Client: The target is a Bro-N domain-containing protein: MEGQITKAFESTSIRTAWNEEEEEWYFSVVDVVGVLTESIDYQTARNYWKVLKARLKSEGFEPVTNCNQLKMKSADGKMRLTDVANTEQLLRIIQSVPSKKAEPFKMWLAQVGRERIENIAGNQKETSEKN

The starting binder is an antibody Fv: VH: EVQLVQSGAEVKKPGSSVKVSCKASGGTFRLYTYSWVRQAPGQGLEWMGAITPDLDTANYAQKFQGRVTITADESTSTAYMELSSLRSEDTAVYYCARLDLFSQSLDYWGQGTLVTVSS VL: NFMLTQPHSVSESPGKTVTISCTRSSGSIGSSFVQWYQQRPGSAPTTVIYEDSKRPSGVPDRFSGSIDSSSNSASLTISGLKTEDEADYYCQSGSRAQQIVVFGGGTKLTVL

The two are predicted to dock like this:
Amino acid sequence: MEGQITKAFESTSIRTAWNEEEEEWYFSVVDVVGVLTESIDYQTARNYWKVLKARLKSEGFEPVTNCNQLKMKSADGKMRLTDVANTEQLLRIIQSVPSKKAEPFKMWLAQVGRERIENIAGNQKETSEKN
Amino acid sequence: EVQLVQSGAEVKKPGSSVKVSCKASGGTFRLYTYSWVRQAPGQGLEWMGAITPDLDTANYAQKFQGRVTITADESTSTAYMELSSLRSEDTAVYYCARLDLFSQSLDYWGQGTLVTVSS
Amino acid sequence: NFMLTQPHSVSESPGKTVTISCTRSSGSIGSSFVQWYQQRPGSAPTTVIYEDSKRPSGVPDRFSGSIDSSSNSASLTISGLKTEDEADYYCQSGSRAQQIVVFGGGTKLTVL
Repeated sequence: MEGQITKAFESTSIRTAWNEEEEEWYFSVVDVVGVLTESIDYQTARNYWKVLKARLKSEGFEPVTNCNQLKMKSADGKMRLTDVANTEQLLRIIQSVPSKKAEPFKMWLAQVGRERIENIAGNQKETSEKN
Repeated sequence: EVQLVQSGAEVKKPGSSVKVSCKASGGTFRLYTYSWVRQAPGQGLEWMGAITPDLDTANYAQKFQGRVTITADESTSTAYMELSSLRSEDTAVYYCARLDLFSQSLDYWGQGTLVTVSS
Repeated sequence: NFMLTQPHSVSESPGKTVTISCTRSSGSIGSSFVQWYQQRPGSAPTTVIYEDSKRPSGVPDRFSGSIDSSSNSASLTISGLKTEDEADYYCQSGSRAQQIVVFGGGTKLTVL
């Protein structure tokens, strides 16, 4: 399963990709930061992430700031290297951004983070989707 | 400890300009936003604008657009506010204050700079 | 753009409780964080409340902040009033989207 999937939080699109080897979702960090800061455009969200990333590095939170990069489709249709983070990394980033959106976003992230793209080999596990 | 130290008081004539400096110490200068806030005698606080040095961008209150210029020098950790075409109504104490970009809180304030505009 | 409206003055006796309101003219008060500053004559303002209800280190817990969505306002409450609390108080909010800062008009607190 390659390619980008866009998931919505409160009408805001967040670019995601499934990592087959780790069996987890990765999220565009700039898209998430844009939600948390309520940025009006992508460049504003990028500016917030630039400052936040530098602060986290200076405070010694390098595991959080050493995000993977994936090529993801931008609004103009071109593929660009984009910082991505799994749910665990995002939760730590969210802790660093004072935001009235933080709690509802964490709840959304927990739900989306458990989703999977495909079923394993015909076995349908009894999963959290039934609960 | 974060400290903001401003330049000294100035007396100016109408029609001239003033440039106030704000030297930051005790923190990472480029990662914060520096606001300028003025207070006329007996009046409230009035936000003029701000700069984020790492982004090299300045934003201004509409009232001051065209008369105020806010800049920063990362090499000296100093922010500047220049107000042109001075009028007697511009007599005020001018504060610099550090804005946390994320909380939108002015967490550290300079001591203030009195600018008096009189003929 | 929006305005923040505060009462011009409030007064109360030592030991009592006072509440200073800060009403937002348009948009939701809850959409942005509200800060409160104390200013004594001849001094720069200092923060007493940030992020709606948090206190910086050194600010006593008799200072508290709250948000009331129904009246579209924020409040600073000072209990156990002391004469040293006599000062001007400003609320402040803003907009990350528009990158602006907005102050209330200020409230003079007199402790009689």

What is the site like?

Consultant: It is a helical face bearing Tyr48, Val51, Leu52 and Arg55, beside a loop with Pro98 and Lys100. Target residues have no prefix, while H: and L: mark the binder's heavy and light chains, each numbered sequentially. Every structure and outcome here is computed, with no experimental confirmation.

Client: The first round changes L:valine 101 to isoleucine, at a CDR-L3 position without steady target contact. Should it bind worse than the start?

Consultant: No, it is predicted to bind about the same. Isoleucine makes no lasting contact either, so the start remains the running best.

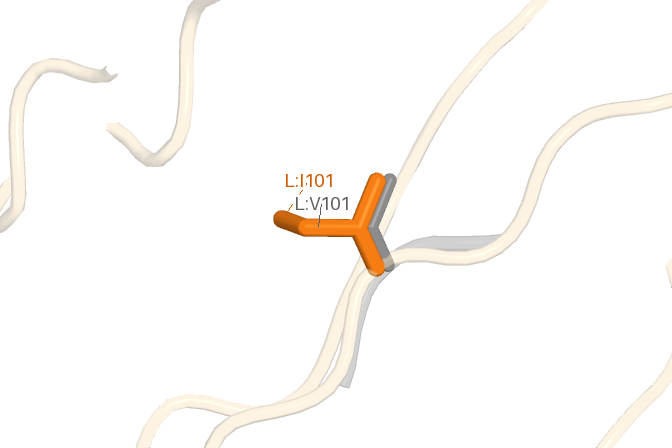
L:valine 101 to isoleucine, with the old side chain gray and the new orange; target residues, blue in close-ups, are too distant to appear. The close-ups each come from a single predicted structure, whose polar contacts are dashed; only those that persist from model to model count as bonds in the text.

Client: In CDR-H3, H:Asp100 forms a salt bridge with Arg55. Is H:aspartate 100 to arginine favourable?

Consultant: No, it is predicted to be highly unfavourable, leaving no reliable binding pose. Reversing the charge probably turns attraction to Arg55 into repulsion.

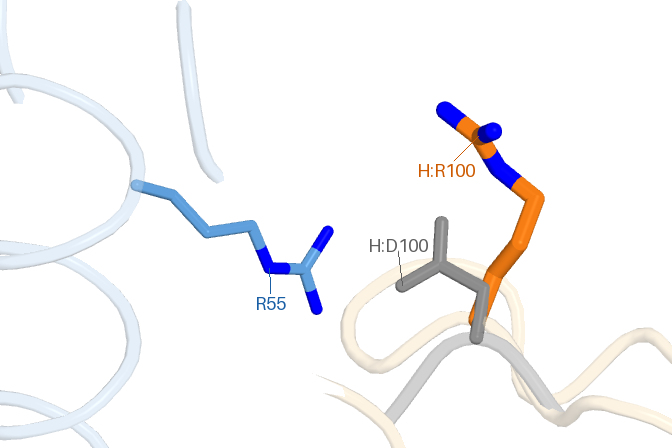
H:aspartate 100 to arginine, overlaid on the earlier pose beside Arg55.

Client: In CDR-L2, L:Asp52 pairs with the charge of Lys100. Would L:aspartate 52 to glutamate be a step backward?

Consultant: No, the prediction is more like standing still. The salt bridge survives, suggesting either acid can reach. Aspartate stays.

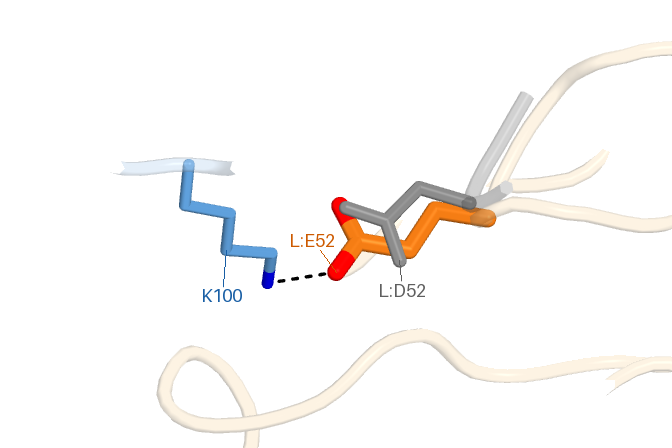
L:aspartate 52 to glutamate, beside Lys100.

Client: In CDR-H3, H:Phe102 nestles among Thr37, Tyr48, Leu52, Arg55, Val97 and Pro98. Before I order H:phenylalanine 102 to asparagine, does it hurt?

Consultant: Yes, predicted binding suffers badly, and no convincing pose emerges. A small polar amide probably cannot replace the ring in this largely hydrophobic pocket.

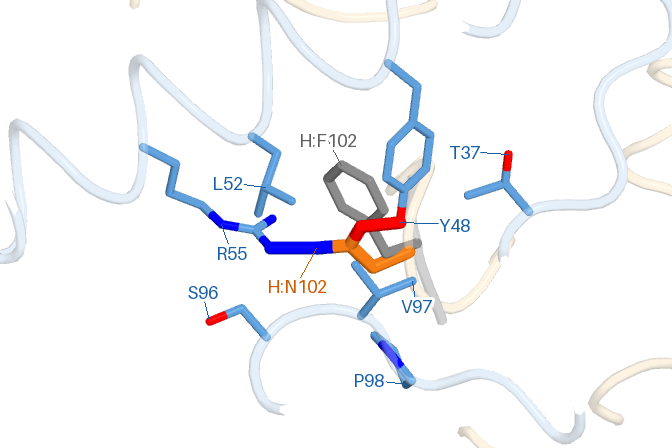
H:phenylalanine 102 to asparagine, among Tyr48, Leu52, Arg55 and Pro98.

Client: Its neighbour H:Leu101 rests on Tyr48. Is H:leucine 101 to isoleucine neutral?

Consultant: Yes, it is modelled as neutral. Isoleucine touches Tyr48 and Val51, and H:Leu31 gains Lys50, but H:Phe102 loses Thr37. These shifts may cancel out, and leucine stays.

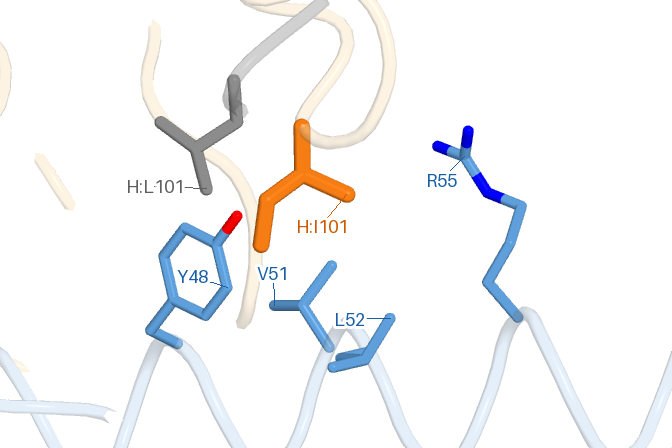
H:leucine 101 to isoleucine, near Tyr48 and Val51.

Client: In CDR-H2, H:Asp54 only grazes Lys50. Should H:aspartate 54 to leucine bind worse than the running best?

Consultant: No, it is expected to bind better, and becomes the running best. Leucine lies against Lys50 and Val51, and H:Leu55 now reaches Lys50 too. Lysine's long carbon stem and the adjacent valine apparently offer a hydrophobic surface that aspartate leaves unused.

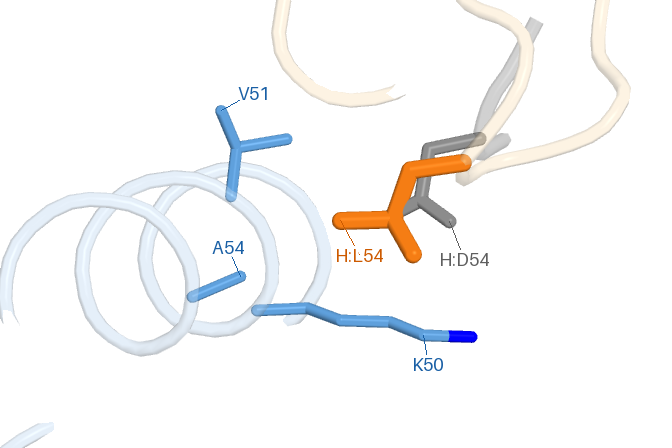
H:aspartate 54 to leucine, near Lys50, Val51 and Ala54.

Client: In CDR-L1, L:Ser31 brushes Glu38. Is L:serine 31 to threonine a favourable mutation?

Consultant: No, it is computed to be very unfavourable, and the binder cannot be placed with confidence. The extra methyl might disturb the loop, but that faint contact does not explain so large a loss.

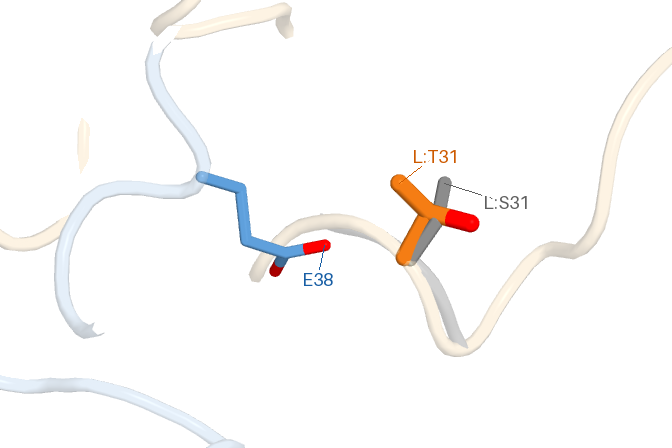
L:serine 31 to threonine, overlaid on the earlier pose beside Glu38.

Client: H:Phe102 now touches Thr37, Tyr48, Val51, Leu52, Arg55 and Pro98. Would H:phenylalanine 102 to valine be a step backward?

Consultant: Yes, modelled binding worsens sharply, with no dependable pose. Hydrophobicity alone seems insufficient, as valine is probably too short to fill the pocket.

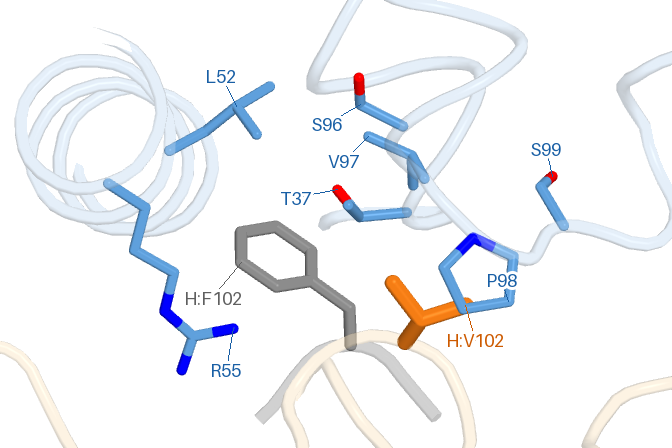
H:phenylalanine 102 to valine, overlaid on the earlier pose among Thr37, Leu52, Arg55 and Pro98.

Client: In CDR-L3, L:Arg96 hydrogen-bonds to the backbones of Leu36 and Pro98, leans on Thr37 and Tyr48, and bonds to Tyr48 through its own backbone. Does L:arginine 96 to leucine hurt?

Consultant: No, it actually helps predicted binding and is carried forward. Leucine merely skims Tyr48, so the contacts do not explain the gain. Possibly arginine's hydrogen bonds fail to repay the cost of taking its charge out of water.

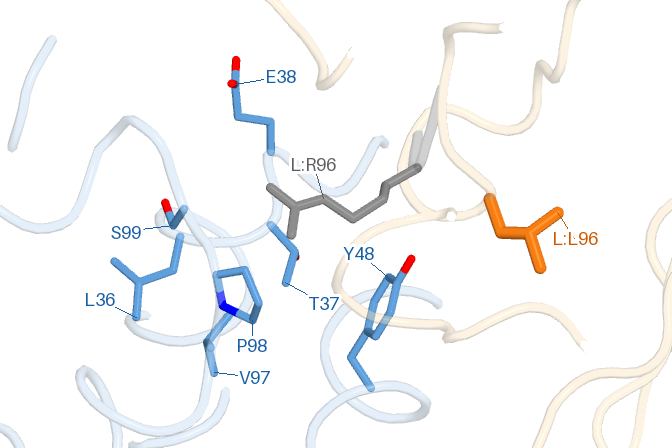
L:arginine 96 to leucine, with Leu36, Thr37, Tyr48 and Pro98.

Client: In CDR-H1, H:Tyr32 lies against Arg55. Is H:tyrosine 32 to phenylalanine neutral?

Consultant: No, it is predicted to be detrimental. The ring still meets Arg55, and L:Leu96 settles onto Tyr48. The hydroxyl seems to matter, though the contacts do not show why.

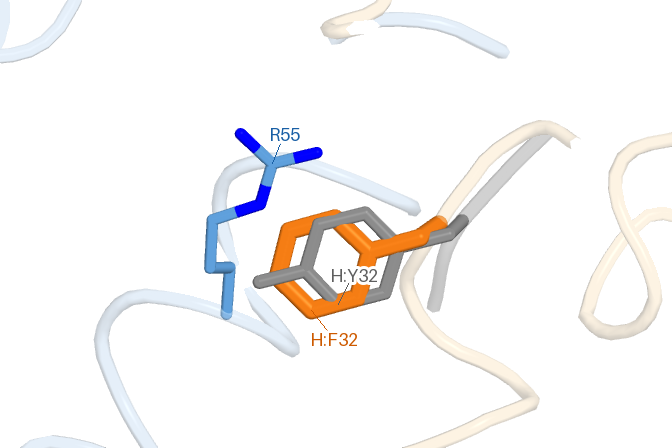
H:tyrosine 32 to phenylalanine, beside Arg55.

Client: In CDR-L2, L:Glu51 sits against Pro98. Should L:glutamate 51 to methionine bind worse than the running best?

Consultant: No, the prediction is better binding, so it joins both leucine mutations in the running best. Methionine keeps the Pro98 contact. H:Gln104 gains Pro98 and H:Leu101 gains Leu52, while H:Phe102 trades Tyr48 and Pro98 for Leu56. A nonpolar side chain probably suits proline's ring better than an acid, and the CDR-H3 rearrangement may contribute.

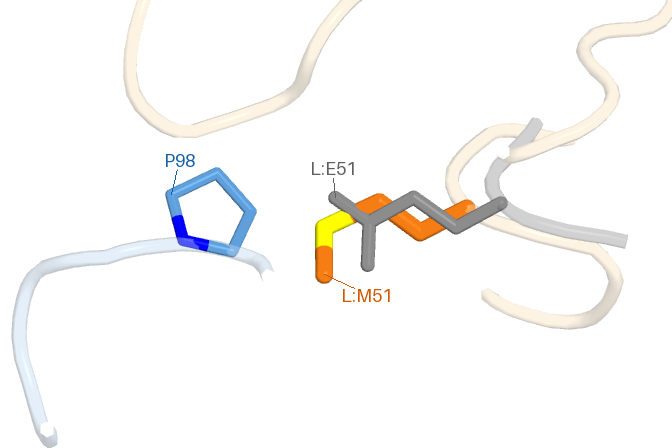
L:glutamate 51 to methionine, beside Pro98.

Client: In CDR-L3, L:Ala97 touches Thr37 and shares a backbone-to-backbone hydrogen bond with Ile40. Is L:alanine 97 to valine favourable?

Consultant: No, it is modelled as unfavourable. Valine keeps both interactions and adds Ser39, Thr44 and Tyr48. Those extra contacts may reflect crowding rather than a better fit.

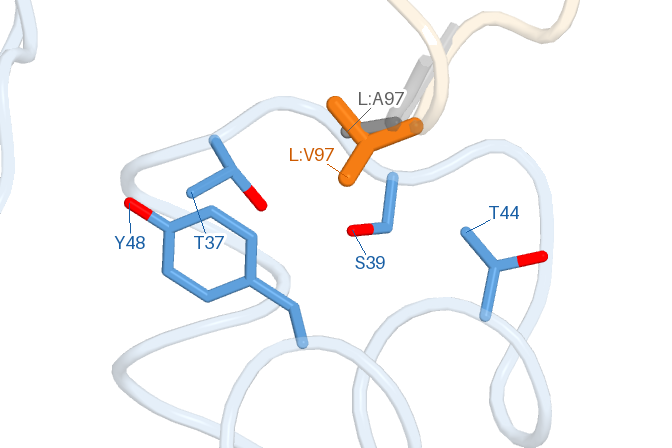
L:alanine 97 to valine, among Thr37, Ser39, Thr44 and Tyr48.

Client: By this round, H:Phe102 contacts Leu52, Arg55, Leu56 and Ser96. Would H:phenylalanine 102 to aspartate be a step backward?

Consultant: Yes, predicted binding worsens. Aspartate forms a salt bridge with Arg55 but sits near the negative Glu59, and H:Leu101 loses Leu52. Repulsion and lost packing probably outweigh the new bridge.

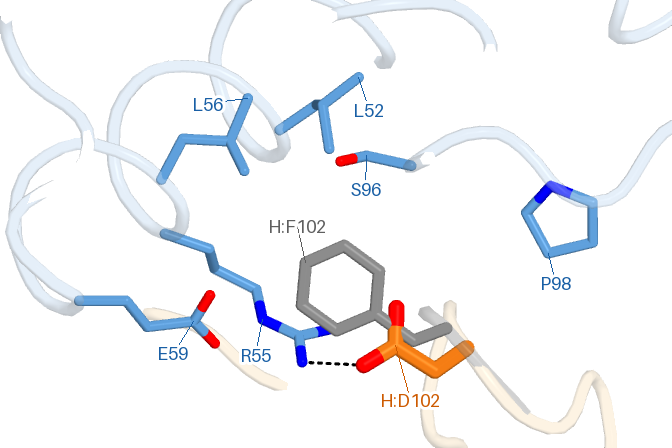
H:phenylalanine 102 to aspartate, among Leu52, Arg55, Leu56 and Glu59.

Client: In CDR-L1, the backbone of L:Gly30 hydrogen-bonds to Lys100. Before I order L:glycine 30 to alanine, does it hurt?

Consultant: No, it is predicted to be essentially neutral. The bond persists, presumably because it needs no particular side chain. Glycine stays.

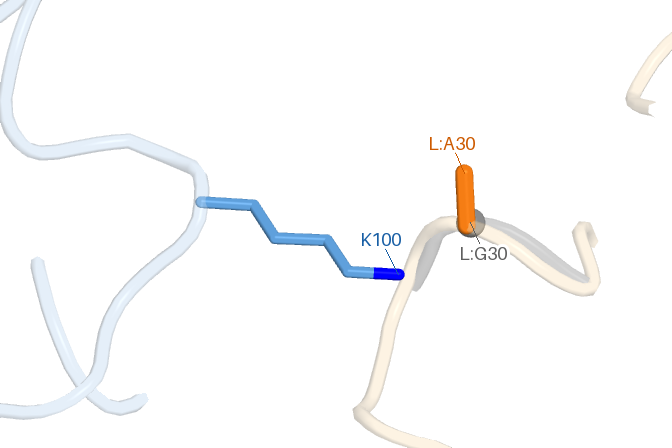
L:glycine 30 to alanine, beside Lys100.

Client: Which design is best overall?

Consultant: The one combining H:aspartate 54 to leucine, L:arginine 96 to leucine and L:glutamate 51 to methionine. It has a confidently modelled interface and is predicted to bind far better than the start: VH: EVQLVQSGAEVKKPGSSVKVSCKASGGTFRLYTYSWVRQAPGQGLEWMGAITPLLDTANYAQKFQGRVTITADESTSTAYMELSSLRSEDTAVYYCARLDLFSQSLDYWGQGTLVTVSS VL: NFMLTQPHSVSESPGKTVTISCTRSSGSIGSSFVQWYQQRPGSAPTTVIYMDSKRPSGVPDRFSGSIDSSSNSASLTISGLKTEDEADYYCQSGSLAQQIVVFGGGTKLTVL

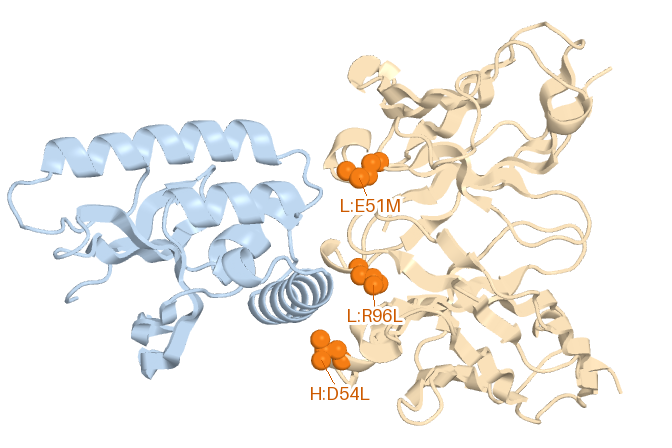
The final complex, with the target pale blue, the binder pale orange and the mutated side chains as orange spheres.

Client: What does this target want from a binder?

Consultant: The predictions favour acids facing two positive charges, H:Asp100 at Arg55 and either aspartate or glutamate at L:52 for Lys100. They favour aromatic H:Phe102 against Leu52 and Arg55, tyrosine at H:32, and leucine or isoleucine at H:101. Nonpolar side chains are preferred to the original charged ones at H:54 by Lys50 and Val51, at L:51 by Pro98, and at L:96 by Tyr48.

They argue against a positive charge at H:100, a smaller residue at H:102, removing the hydroxyl of H:Tyr32, and replacing the small L:Ser31 or L:Ala97 with a branched side chain.